Target, a bacterial YbhB/YbcL family Raf kinase inhibitor-like protein: MAQKAGIPGFPADWGILGSGGGSCREYKNKLLGMGVALKSGLKIFGGIMNNDVLEFQCIGMDNGSRFPIEYTGRGQDISPEFLIKNLSPNAKTLAVTLEDLSHPVKDFTHWIIWNIPAADKIEGNIPAGKVVPMLGNARQGIGYGLHRYAGPKPPKEKKHIYRFTVYSLDCEINISANSTKRNFLKKAEMYIIQRGSISGEFE

Starting design, a 75-residue helical minibinder: MVDKILDDFEESLGDNEGKKRLLAIVRQYVKDMGDDVDLNNVMVLLQLIDEADDDDLEEVEKIIRERMKNPLDER

The site had three parts. Binder helix 3 lay across a largely hydrophobic patch formed by target Val105, Phe108, Ile142, Tyr144 and Leu146. Helix 1 met a polar stretch running from target Ser176 to Asn183, and the binder's C-terminal tail reached target His110, Lys153 and Tyr162. All structures and binding outcomes described here were computed predictions, and none was measured experimentally.

Each round made one or more swaps in the template, meaning the best design up to that point.

## Round 1: I5V

The I5V swap shortened a helix 1 side chain that rested on target Leu146 and Asn178. It was predicted to strengthen binding, and the variant became the template. Val5 kept both contacts and added target Ile142, suggesting that the smaller branched residue let the helix settle more closely.

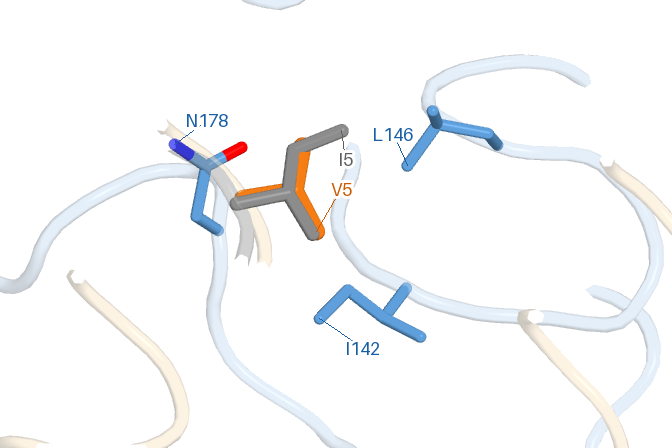
The I5V swap, with the old side chain in gray, the new one in orange, and target Ile142, Leu146 and Asn178 in blue. Here and below, any dashes link polar atoms that lie close in one sampled model; the text goes by what most predictions agree on, which may be fewer bonds.

## Round 2: N40F

N40F placed an aromatic ring in helix 3, where Asn40 had lain against target Tyr144. Predicted binding weakened greatly, and the template was kept. Phe40 met target Leu146 instead and the binder shifted, with its Val5 leaving target Ile142 and Asn178 and its Asp8 losing a hydrogen bond to target Ser176. In this background, accommodating the ring apparently came at the expense of helix 1.

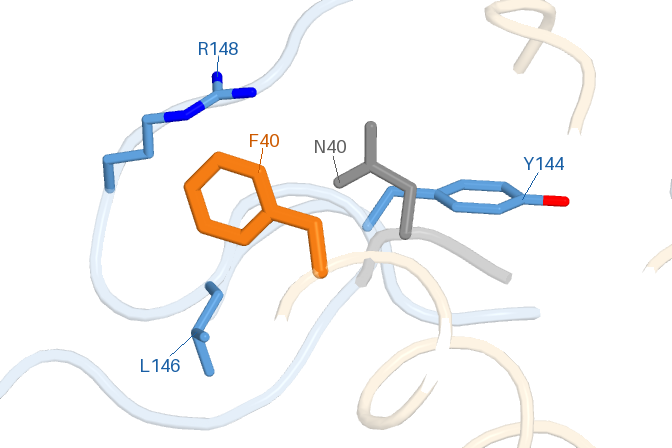
N40F beside target Tyr144, Leu146 and Arg148.

## Round 3: L48R and D50A

L48R put a charge where leucine had touched target Val105, while D50A removed an aspartate hydrogen-bonded to target Thr180 and lying against Arg182. The pair was predicted to weaken binding sharply and was dropped. The binder could not be placed reliably, so its new contacts were unknown. Either the charge beside a nonpolar residue or the loss of the polar anchor could have been responsible.

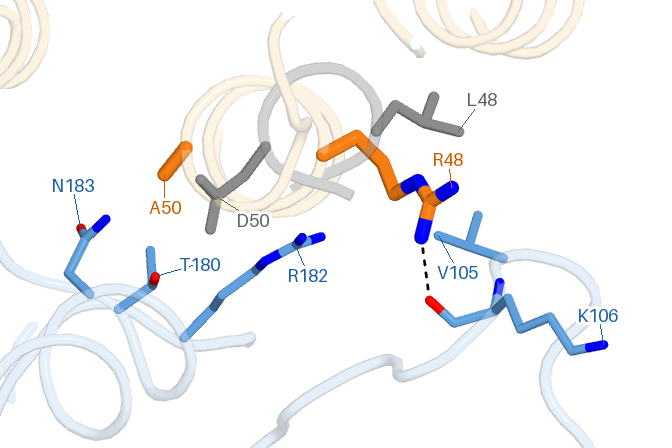
D50A and L48R with target Val105, Lys106, Thr180, Arg182 and Asn183.

## Round 4: N40D and Q47R

N40D made the neighbor of target Tyr144 acidic. Q47R replaced a glutamine that lay against target Phe108 and Thr109 and hydrogen-bonded to the Thr109 backbone. Modelled binding was much weaker, so the template stood. No dependable arrangement of the complex emerged. Charged groups may have been costly to bury here, although the two effects were not separated.

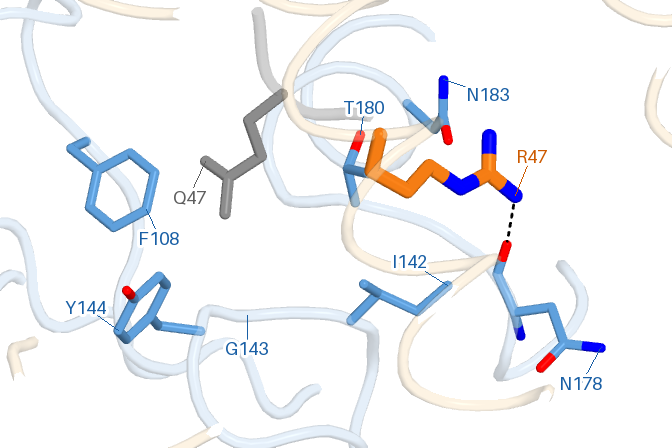
Q47R among target residues including Phe108, Ile142, Tyr144 and Thr180.

## Round 5: V5I and M43L

V5I restored isoleucine where valine touched target Ile142, Leu146 and Asn178, and M43L altered a methionine that also met Leu146. Together they were predicted to weaken binding greatly, and neither was kept. The binder's position became uncertain. Reversing round 1 probably contributed, and branched leucine may have fitted less readily than flexible methionine.

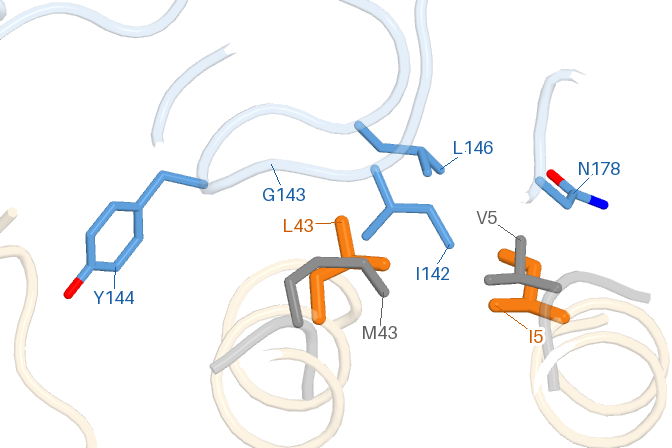
M43L and V5I near target Ile142, Gly143, Tyr144, Leu146 and Asn178.

## Round 6: L48A and R75Q

L48A trimmed the leucine on target Val105. R75Q replaced the terminal arginine, which formed a salt bridge with target Asp77 and touched His110, Tyr144 and Lys153, close to the like charge of Arg148. Predicted binding strengthened, and both swaps entered the template.

Ala48 only grazed Val105. Gln75 gave up the salt bridge but hydrogen-bonded to target His103, lay against Phe108 and Tyr144, and retained backbone hydrogen bonds to Lys153 and Tyr162. Binder Glu74 gained a salt bridge to target Arg74. A better-seated tail with less charge repulsion was a plausible cause, though neither swap was tested alone.

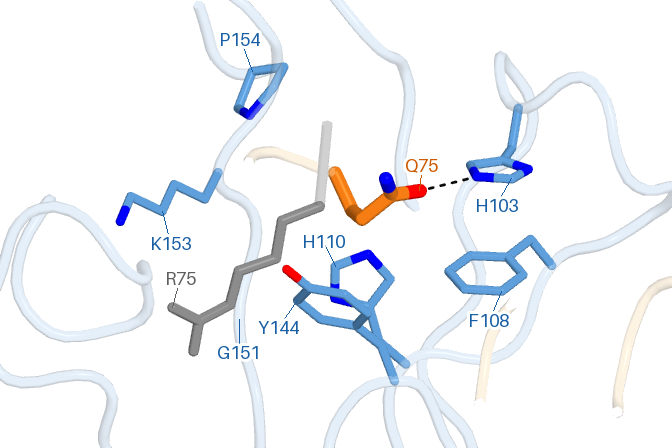
R75Q among target residues including His103, Phe108, His110, Tyr144 and Lys153.

## Round 7: N40F

N40F was applied to the updated template, in which Asn40 still touched target Tyr144. The swap was predicted to weaken binding and was not retained. This time the ring stayed on Tyr144, and binder Asp8 gained a salt bridge to target Lys130. However, binder Lys4 also approached Lys130, and binder Val5 lost target Ile142 and Asn178. The repulsion and lost packing may have outweighed the gains.

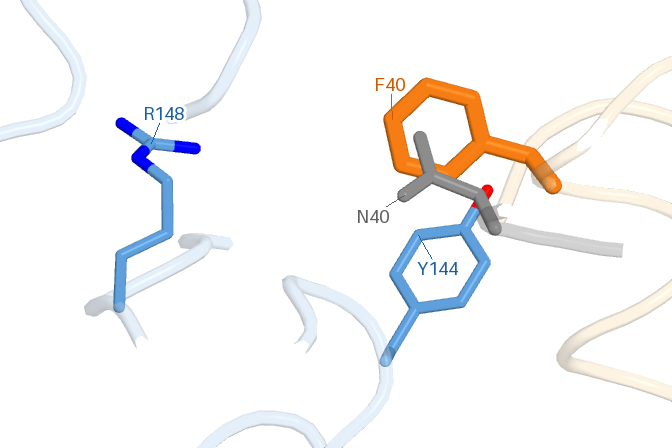
N40F next to target Tyr144 and Arg148.

## Round 8: M43L and Q75M

M43L changed the methionine on target Leu146, and Q75M removed the amide hydrogen-bonded to target His103. A large weakening of binding was predicted, leaving the template unchanged. Leu43 still met Leu146, and Met75 still lay against target Phe108 and Tyr144, but the His103 bond was gone. That loss may have mattered, as may the leucine, which was also present in round 5.

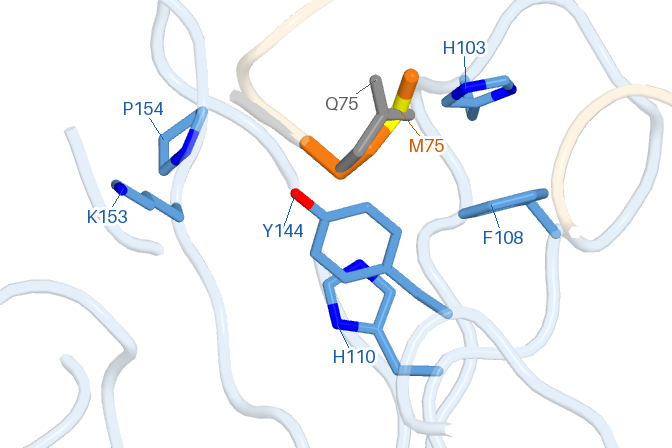
Q75M with target His103, Phe108, His110, Tyr144, Lys153 and Pro154.

## Round 9: I25L, V44I, E74A and Q75R

I25L affected a helix 2 residue without lasting target contact, and V44I enlarged a valine on target Phe108 and Tyr144. In the tail, E74A removed the acid paired with target Arg74, and Q75R replaced the glutamine bonded to target His103. The set was predicted to weaken binding severely and was discarded. The modelled complex was too uncertain to interpret, but removing two polar tail interactions gained in round 6 was a reasonable explanation.

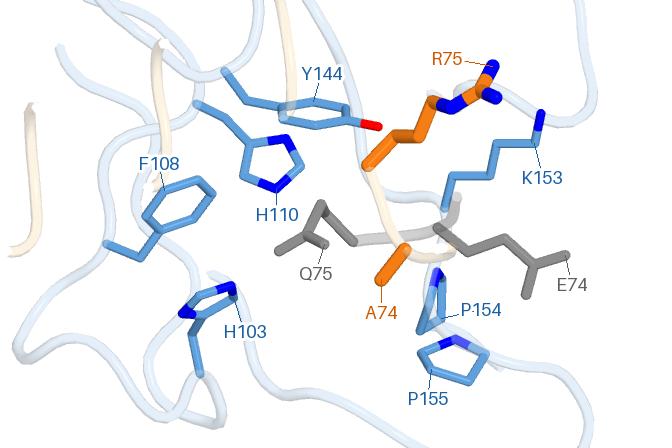
Q75R and E74A, with the variant overlaid on the earlier design's pose, near target His103, Phe108, Tyr144, Lys153 and Pro155.

## Round 10: K4M, D8S, S12M and R67Y

K4M and S12M replaced residues that brushed target Asn178 and Asn183, respectively. D8S shortened an aspartate hydrogen-bonded to target Ser176 and Asn178, and R67Y changed a helix 4 residue with no consistent target partner. Computed binding weakened substantially, and the template stayed.

Ser8 bonded to Asn178 but not Ser176, Met12 spread over target Ser179, Thr180 and Asn183, and neither Met4 nor Tyr67 engaged the target steadily. The added nonpolar contact perhaps failed to compensate for lost hydrogen bonding along this polar stretch.

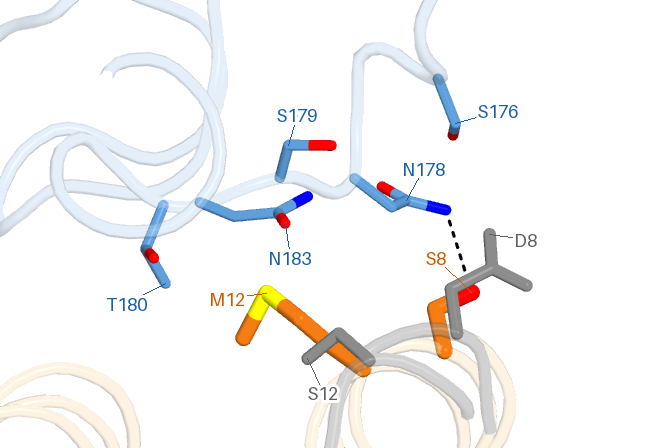
D8S and S12M facing target Ser176, Asn178, Ser179, Thr180 and Asn183.

## Round 11: N40L and D50L

N40L and D50L put leucines in place of the asparagine on target Tyr144 and the aspartate on target Thr180 and Arg182. Binding was predicted to weaken greatly, so both were dropped. As in round 3, which also removed binder Asp50, no trustworthy placement was found. This pointed to a need for its hydrogen bond to Thr180, without excluding harm from Leu40.

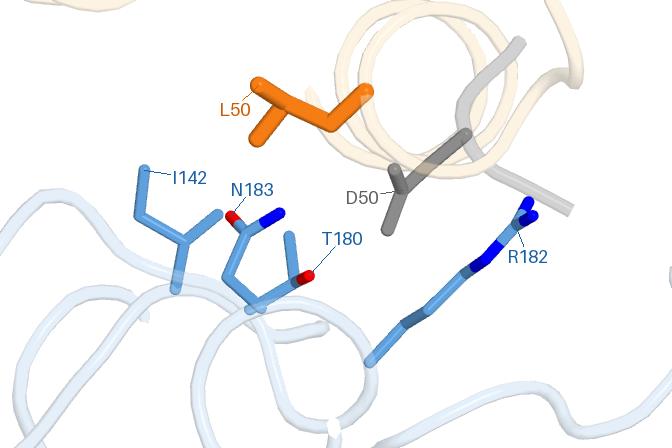
D50L with target Ile142, Thr180, Arg182 and Asn183.

## Round 12: N40I and V44F

N40I and V44F altered two residues touching target Tyr144, of which Val44 also met Phe108. The prediction was for much weaker binding, and the template was retained. Ile40 remained on Tyr144, whereas Phe44 contacted target His103, Val105 and Phe108, and binder Val5 lost target Leu146. The ring may have been too bulky, but the contacts did not clearly explain so large a loss.

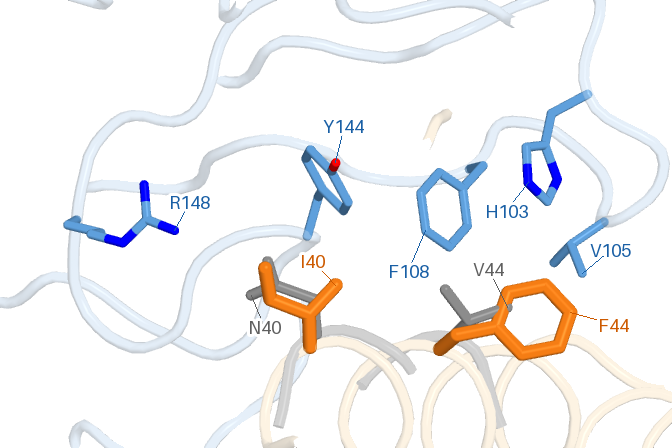
V44F and N40I against target His103, Val105, Phe108, Tyr144 and Arg148.

## Round 13: K4E, N40F, E51A and R67W

K4E reversed the charge of a lysine that skimmed target Asn178, and N40F again replaced the asparagine on target Tyr144. E51A removed a glutamate that touched target Val105 and paired with Arg182, while R67W replaced an arginine lacking stable target contact. The combination was predicted to strengthen binding and became the template.

Trp67 lay on target Pro104 and Val105, bringing helix 4 into the interface. Phe40 met Tyr144, and the Ala51 backbone hydrogen-bonded to Arg182. Binder Asp8 paired with target Lys130, and binder Glu11 bonded to target Ser176 and Asn178. Glu4 made no persistent contact but may have removed the repulsion that accompanied Phe40 in round 7. The gain could not be assigned to any single swap.

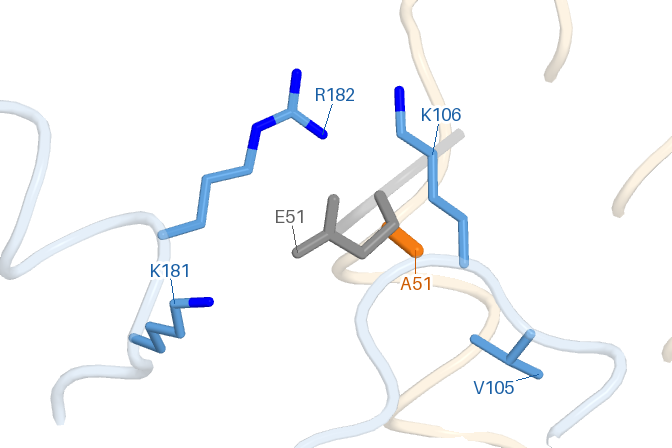
E51A near target Val105, Lys106, Lys181 and Arg182.

## Round 14: F9Y, E11R, S12T and K19R

F9Y added a hydroxyl to the ring on target Thr180, and E11R replaced the glutamate bonded to target Ser176 and Asn178. S12T altered a residue with a backbone hydrogen bond to target Asn183, and K19R changed a lysine near target Arg182. Predicted binding was essentially unchanged, so the template was kept.

Tyr9 stayed on Thr180 and Thr12 touched Asn183, while neither new arginine held a target contact. Binder Glu4 took over from Asp8 in pairing with target Lys130, and binder Val5 regained target Ile142 and Asn178. Gains and losses appeared to cancel.

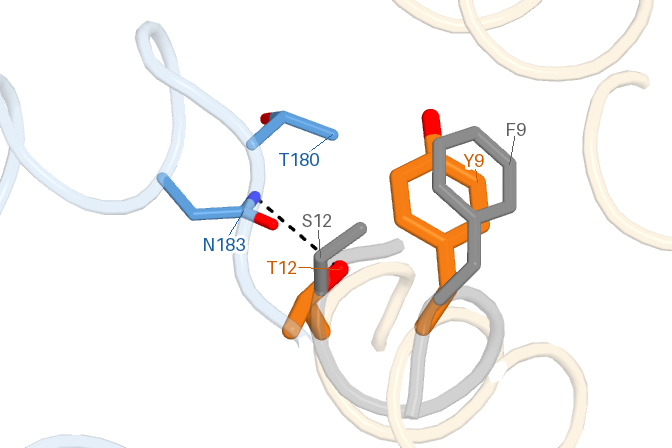
S12T and F9Y beside target Thr180 and Asn183, with the old binder overlaid on the new pose.

## Round 15: M43G and A48F

M43G deleted the side chain lying on target Tyr144 and Leu146, and A48F enlarged an alanine that just reached target Val105. These swaps were predicted to weaken binding greatly and were rejected. Phe48 rested on Val105, but Gly43 scarcely reached the target, and the binder shifted, losing its salt bridge from Asp8 to target Lys130. Glycine probably left a gap over the hydrophobic patch and may have loosened helix 3, though the added ring could also have driven the shift.

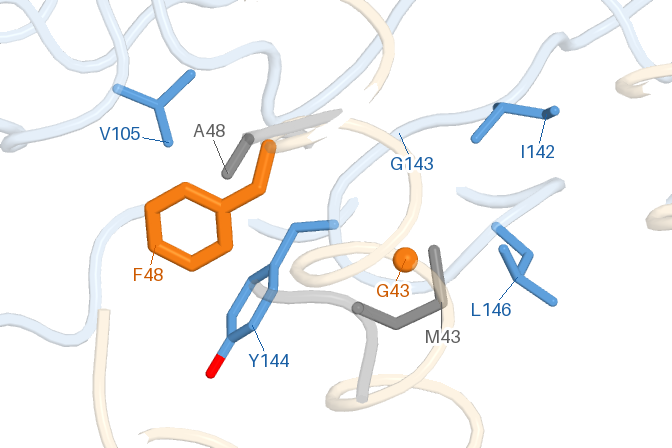
M43G and A48F with target Val105, Ile142, Gly143, Tyr144 and Leu146.

## Final design and target preferences

The best design was the round 13 template, carrying K4E, I5V, N40F, L48A, E51A, R67W and R75Q. It was predicted to bind far more strongly than the starting design, and its interface was modelled with confidence.

Final sequence: MVDEVLDDFEESLGDNEGKKRLLAIVRQYVKDMGDDVDLFNVMVLLQAIDAADDDDLEEVEKIIREWMKNPLDEQ

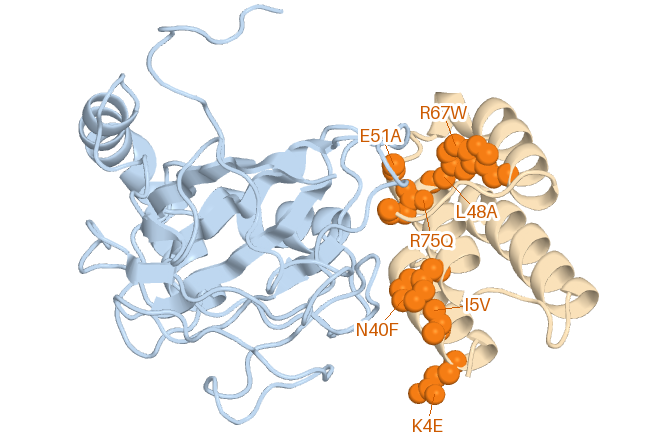
The whole final complex, with the target in pale blue, the binder in pale orange, and side chains that differ from the start as orange spheres.

The predictions favored a helix 3 that covered target Phe108, Tyr144 and Leu146 with flexible Met43, compact Val44 and neutral Gln47, and that used Asp50 to hydrogen-bond to target Thr180. On helix 1, they favored valine over isoleucine at position 5, along with an acidic Asp8 able to engage target Lys130 and Asn178. In the tail, they favored Glu74 opposite target Arg74 and the neutral amide of Gln75 at target His103. Near target Pro104 and Val105, the preferred design combined a large aromatic Trp67 with small alanines at binder positions 48 and 51.

Binder Phe40 depended on context, weakening predicted binding twice on its own and being retained only alongside K4E, E51A and R67W. The predictions disfavored variants that replaced binder Asp8, Met43, Gln47 or Asp50, put larger side chains at positions 44 or 48, or stripped the tail of its polar contacts. Because those swaps were all made in combination, the preferences at individual positions remained inferences.